Reshaping a minibinder against a YabP/YqfC family sporulation protein

The starting design is a helical minibinder of 63 residues. It rests mainly on the strands of its target, a YabP/YqfC family sporulation protein from uncultured Acetatifactor sp.

Target: MKRNNDRMQRNETRKESLIDSLRLPKDICMGAMKITLTGNREAWIENYRGLLEYTECQILLQGKTCQVCFEGARLSIDYYTNEDMKISGCISCVRYL

Starting binder: SLEEMFQRYVIKGEGSLEEMREVLRLLEEELEEMERRGADEDDIQFTRQMIMIARVKIKQAAQ

The predicted pose of the binder on its target:
Amino acid sequence: MKRNNDRMQRNETRKESLIDSLRLPKDICMGAMKITLTGNREAWIENYRGLLEYTECQILLQGKTCQVCFEGARLSIDYYTNEDMKISGCISCVRYL
Amino acid sequence: SLEEMFQRYVIKGEGSLEEMREVLRLLEEELEEMERRGADEDDIQFTRQMIMIARVKIKQAAQ
């Protein structure tokens, strides 16, 4: 089934569905932390609001609405600006707090 | 700039242990000055994050 077809522009007036979860970007999602994982070895993170903890087994980030903790081994921050970062290592768990 | 030195010497690993310690000292001095003058809170937090990262990288390199 096709996820929501016309949600934002259209609809809002109407209906639907469902779709999905399925979700379209919205104002409430602006600034949300975006995490892109490549397997369990690399993560690129955008829109974090802060770095709260950094050890080789745990990296804790503050986002707009939640905190995210990367757990694993040999974790390293290999790129870090005020806009995005790259984490590498062996990532065993990503928890939302 | 100090952020460029941080990226080069600390993040990219191009600095010796002594160079990383120098960047850390400069960051700590900058943070104290920023707090004294009431700099923007986002800039203060970014500087604190750079300090946190530098301390971890220096500790790892010293072992």

The binder's third helix lays Phe46, Gln49, Met52, Ile53, Val56 and Lys57 across a surface that includes the target's Leu51, Tyr54, Ile77 and Tyr80. Its first helix also reaches that Tyr80, through Gln7 and Ile11. All structures and outcomes here are computed, with no confirmation by experiment.

Binder Gln49 lies against the target's Gly50 and Leu51 and hydrogen bonds to its Tyr80. After changing glutamine 49 to glutamate, how well does the design bind?

Result: Probably far better, making this the running best. Glu49 keeps those contacts, adding a salt bridge to target Arg3 and a hydrogen bond to the Leu51 backbone. Its carboxylate, a strong hydrogen bond acceptor, likely suits this strand edge.

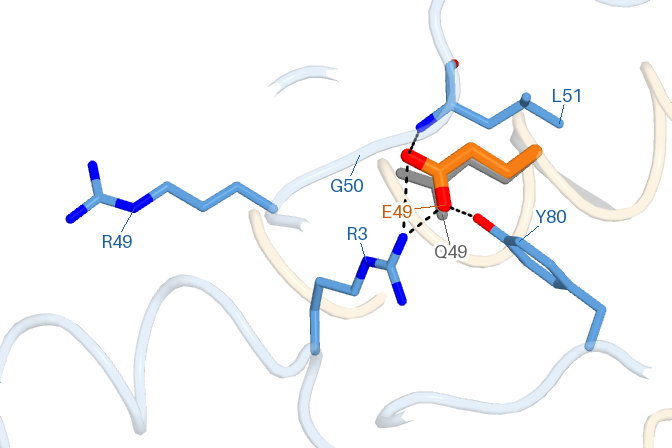
Glutamine 49 (gray, overlaid on the new pose) to glutamate (orange), with target Arg3, Leu51 and Tyr80 in blue. Throughout, dashed lines are the polar contacts of just the one model drawn; only those that persist from model to model count as bonds in the text.

Binder Phe46 now touches target Arg3, Tyr80 and Thr81. What is the expected effect of phenylalanine 46 to leucine?

Result: It is expected to enhance binding, and is carried forward. Leu46 touches only Tyr80 and the Arg3 salt bridge goes, but binder Phe6 and Ile11 gain contact with Tyr80. The smaller side chain may let the first helix settle closer.

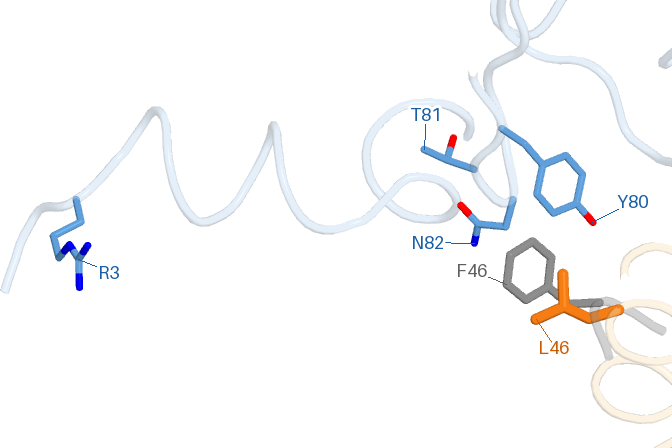
Phenylalanine 46 to leucine, beside target Tyr80, Thr81 and Asn82.

Binder Lys57 hydrogen bonds to the target's Ser76 and Ile77 backbone and pairs with its Asp78. Does lysine 57 to tyrosine make a better binder?

Result: No, a far worse one is predicted. The mutant cannot be placed reliably on the target. A rigid, neutral ring presumably cannot replace the bonds of lysine's flexible, charged tip.

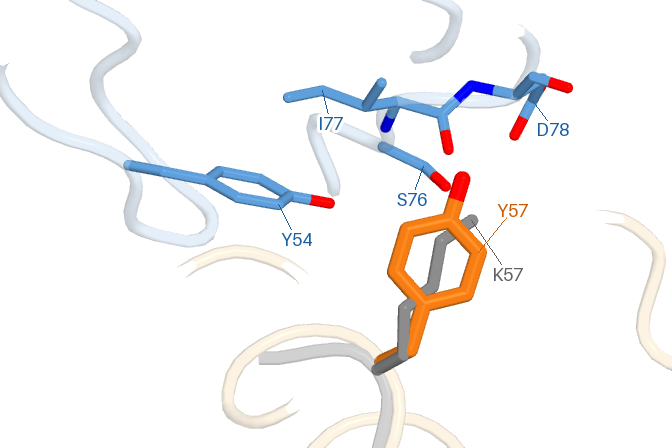
Lysine 57 to tyrosine, overlaid on the earlier pose near target Ser76, Ile77 and Asp78.

At the binder's end, Gln63 hydrogen bonds to target Glu56. How does glutamine 63 to arginine change affinity?

Result: It probably leaves it about the same, so the running best stands. Arg63 makes a salt bridge to Glu56, but trading one polar contact for another may gain little at a mobile chain end.

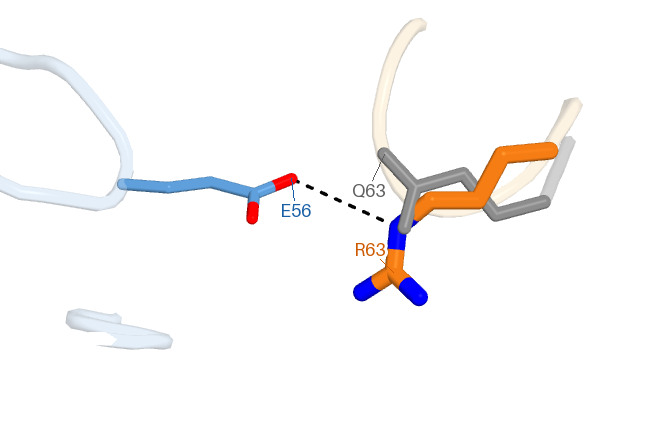
Glutamine 63 to arginine, with target Glu56.

Binder Glu49 hydrogen bonds to the target's Tyr80 and Leu51 backbone. How well does the design bind after glutamate 49 to asparagine?

Result: Probably far less well. Asn49 keeps both bonds and adds one to the target's Arg49 backbone, while binder Gln60 stops resting on target Glu56. The contacts do not readily explain so large a drop, though lost charge and reach may matter.

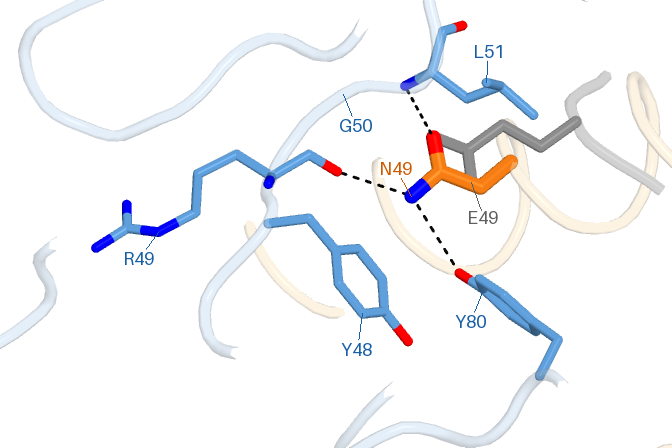
Glutamate 49 to asparagine, among target Arg49, Leu51 and Tyr80.

Binder Gln60 touches target Glu56 and hydrogen bonds to the target's Leu75 backbone. What should we expect from glutamine 60 to proline?

Result: It is expected to diminish binding. Pro60 holds no lasting contact with the target, and proline, lacking a backbone amide hydrogen, may also disturb the helix.

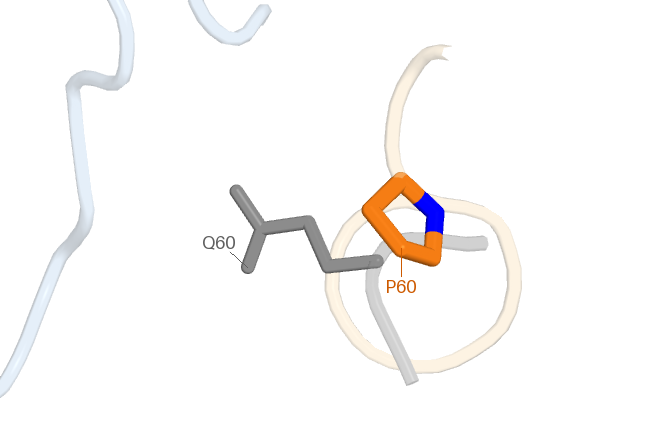
Glutamine 60 to proline, with the old binder overlaid on the new pose and no target residue near enough to draw.

Binder Phe6 rests on target Tyr80, while binder Gln45 and Met50 graze target Leu51 and Tyr80, respectively. Do phenylalanine 6 to leucine, glutamine 45 to phenylalanine and methionine 50 to phenylalanine together improve the binder?

Result: No, it is predicted to be much worse. The new rings meet target Gly50 and Tyr80, but binder Leu6 makes no stable contact and Ile11 leaves target Tyr79 and Tyr80. A loosened first helix may contribute, though no single change can be blamed.

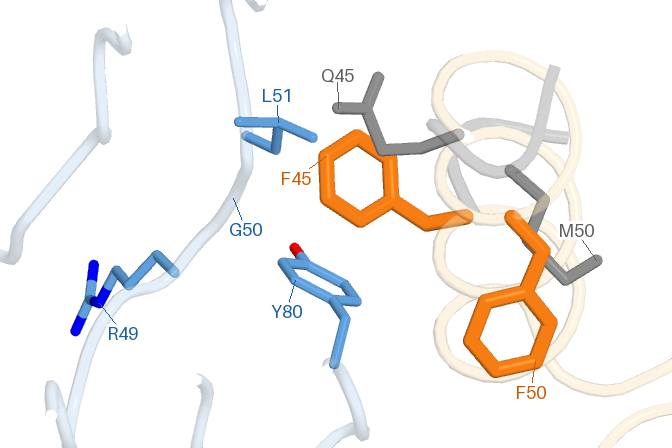
Glutamine 45 and methionine 50 each to phenylalanine, near target Gly50 and Tyr80.

Binder Met52 stretches across target Leu51, Leu52, Glu53 and Tyr54. What does methionine 52 to isoleucine do to affinity?

Result: It probably lowers it. Ile52 reaches only Tyr54, suggesting that a side chain branched close to the backbone covers this strand poorly.

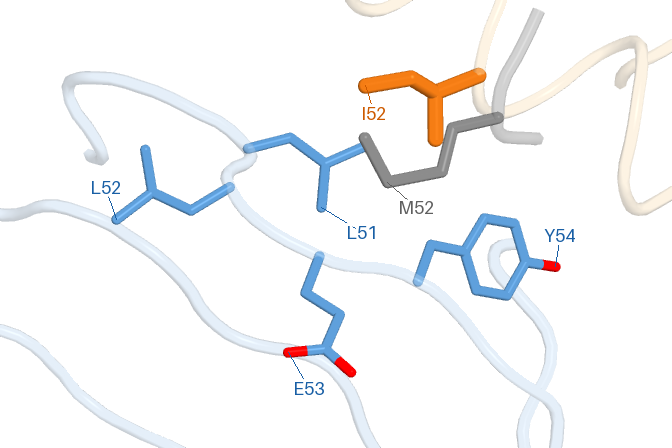
Methionine 52 to isoleucine, along target Leu51 through Tyr54.

Binder Glu49 and Met52 both touch target Leu51, and binder Gln60 meets target Glu56. How well does the design bind after glutamate 49 to methionine, methionine 52 to phenylalanine and glutamine 60 to valine?

Result: Probably far less well, and no dependable bound arrangement emerges. Lost hydrogen bonding groups and added bulk are both plausible causes that this mutant cannot separate.

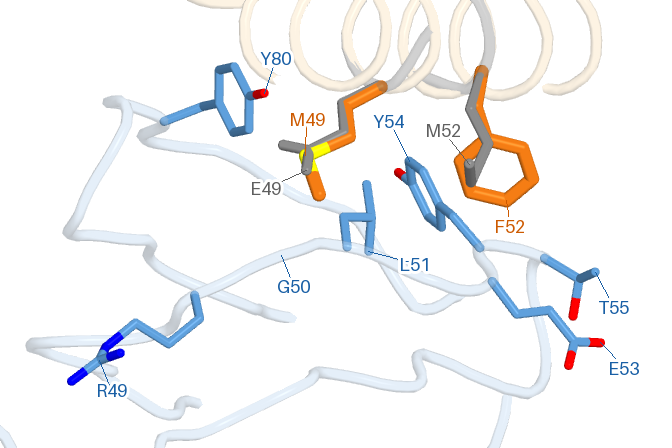
Glutamate 49 to methionine and methionine 52 to phenylalanine, overlaid on the earlier pose by target Leu51, Tyr54 and Tyr80.

The running best still has Leu46 on target Tyr80, Glu49 bonded to target Leu51 and Tyr80, and Met52 along the strand. What is the expected effect of leucine 46 to phenylalanine, glutamate 49 to glycine and methionine 52 to leucine?

Result: They are expected to enhance binding, and this mutant becomes the running best. Phe46 covers target Tyr80, Thr81 and Asn82, Leu52 covers target Leu51, Glu53 and Tyr54, and binder Met50 settles on Tyr80. Gly49 makes little contact, binder Ile11 loses its packing and Lys57 its salt bridge. Glycine may make room for its neighbours to fit better, but the credit belongs to the combination.

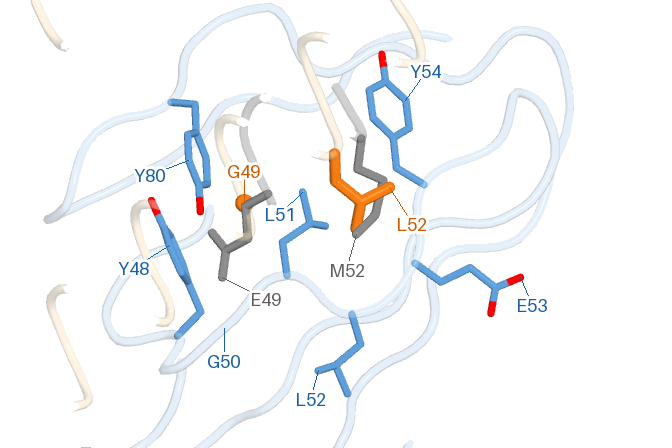
Methionine 52 to leucine and glutamate 49 to glycine, facing target Leu51, Tyr54 and Tyr80.

Binder Gln45 and Gly49 only brush the target near Tyr80, while binder Leu52 sits on the strand. Do glutamine 45 to asparagine, glycine 49 to glutamate and leucine 52 to methionine make a better binder?

Result: No, the prediction is far worse. Glu49 regains its hydrogen bonds and the bridge to target Arg3, and Met52 its broad contact. However, Asn45 finds no steady partner and binder Met50 leaves target Tyr80. Extra polar bonds apparently need not mean a better overall fit.

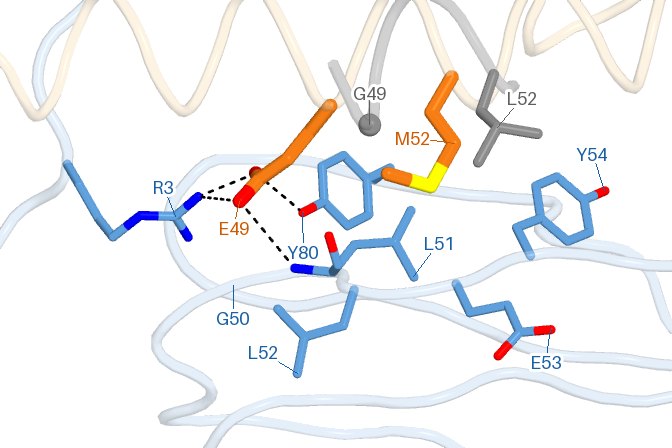
Leucine 52 to methionine and glycine 49 to glutamate, with target Arg3, Leu51 and Tyr80.

Binder Gly49 just skims target Leu51 and Tyr80. How does glycine 49 to leucine change affinity?

Result: It probably lowers it sharply, and the binder's placement becomes uncertain. A branched, oily side chain may crowd this spot without offering glutamate's hydrogen bonds in return.

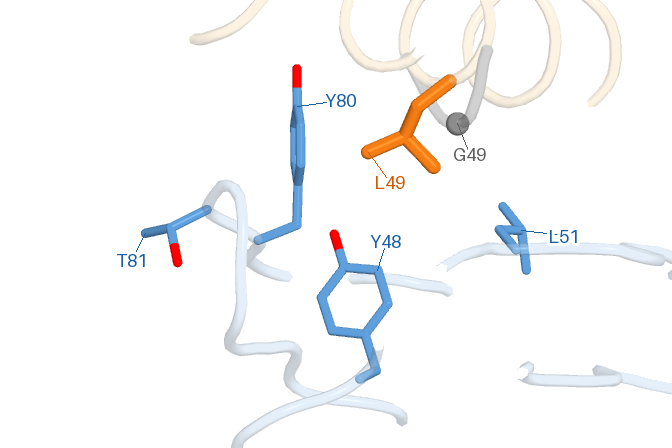
Glycine 49 to leucine, near target Tyr48, Leu51 and Tyr80.

Binder Phe46 lies over target Tyr80, Thr81 and Asn82. After phenylalanine 46 to serine, how well does the design bind?

Result: Probably less well. Ser46 hydrogen bonds to Tyr80 through its own backbone, which likely cannot replace the nonpolar packing of phenylalanine or leucine.

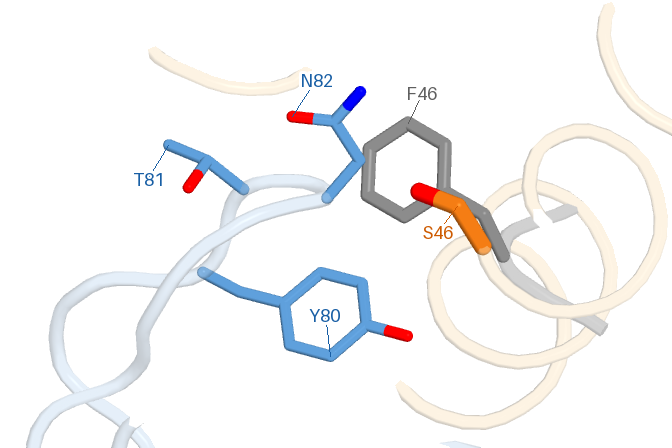
Phenylalanine 46 to serine, beside target Tyr80, Thr81 and Asn82.

Binder Val56 rests on target Tyr54, while binder Gly49 and Gln60 make only glancing contact. What should we expect from glycine 49 to valine, valine 56 to leucine and glutamine 60 to histidine?

Result: Binding is expected to diminish greatly, and there is no trustworthy complex to inspect. Crowding by Val49 would echo the leucine mutant there, but the other changes may contribute.

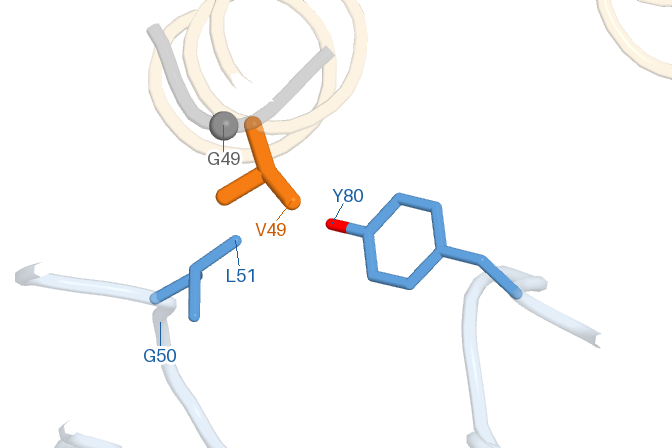
Glycine 49 to valine, with target Gly50, Leu51 and Tyr80.

Binder Ile53 nestles among target Leu51, Tyr54, Ile77 and Tyr80, while binder Asp42 and Gln60 graze target Arg49 and Glu56, respectively. Do aspartate 42 to threonine, isoleucine 53 to leucine and glutamine 60 to isoleucine improve the binder?

Result: No, it is predicted to be far worse. Leu53 keeps the same partners, Ile60 still grazes Glu56, and Thr42 has no persistent contact. These small differences leave the drop unexplained.

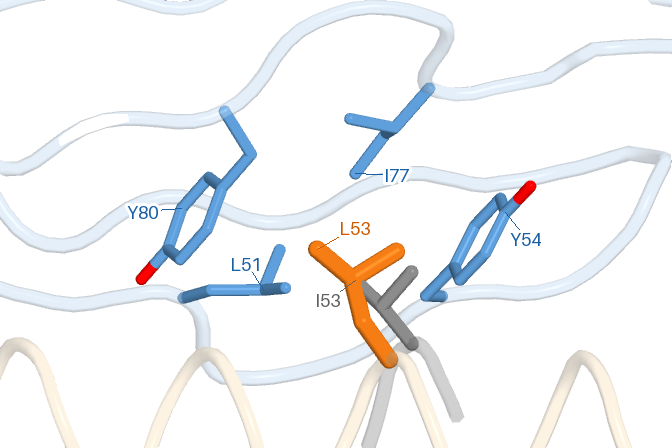
Isoleucine 53 to leucine, among target Leu51, Tyr54, Ile77 and Tyr80.

Binder Lys57 still hydrogen bonds to the target's Ser76 and Ile77 backbone. How does lysine 57 to histidine change affinity?

Result: It probably leaves it about unchanged, and lysine stays. His57 instead leans on target Tyr54 and hydrogen bonds to it, which may offset the lost bonds.

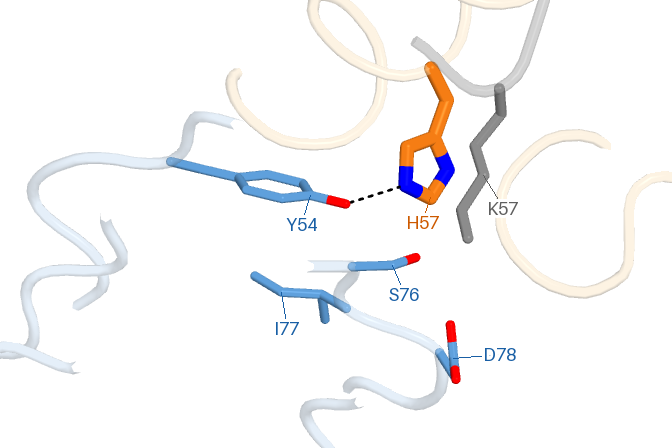
Lysine 57 to histidine, with target Tyr54, Ser76 and Ile77.

The overall best differs from the start by glutamine 49 to glycine and methionine 52 to leucine. It is predicted to bind far better, with a confidently modelled interface.

Final binder: SLEEMFQRYVIKGEGSLEEMREVLRLLEEELEEMERRGADEDDIQFTRGMILIARVKIKQAAQ

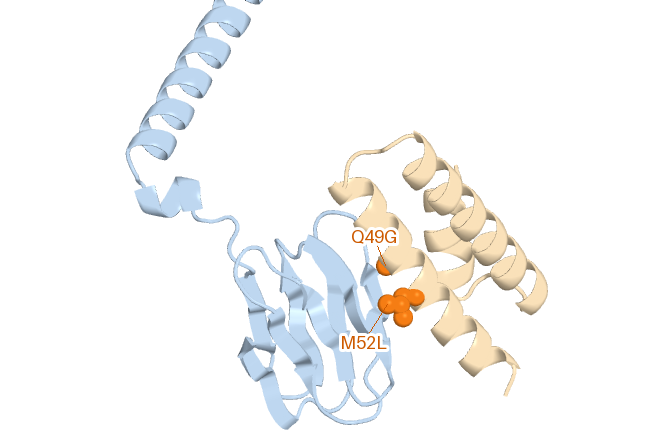
The final complex, with the target pale blue, the binder pale orange and the changed positions as orange spheres.

For this target, the predictions favor a nonpolar helix face over its Leu51, Tyr54, Ile77 and Tyr80. Binder Ile53 sits at the centre, with Val56 on target Tyr54 and binder Phe6, Gln7 and Met50 around target Tyr80, though none of these is changed alone. Binder position 46 suits a sizeable hydrophobic side chain such as phenylalanine or leucine, position 52 suits leucine or methionine, and position 57 suits the hydrogen bonding of lysine or histidine.

Binder position 49 appears especially selective: glutamate helps in the starting background, while glycine, alongside Phe46 and Leu52, does best. The predictions disfavor asparagine or bulky nonpolar residues there, along with serine at 46, isoleucine at 52, tyrosine at 57 and proline at 60.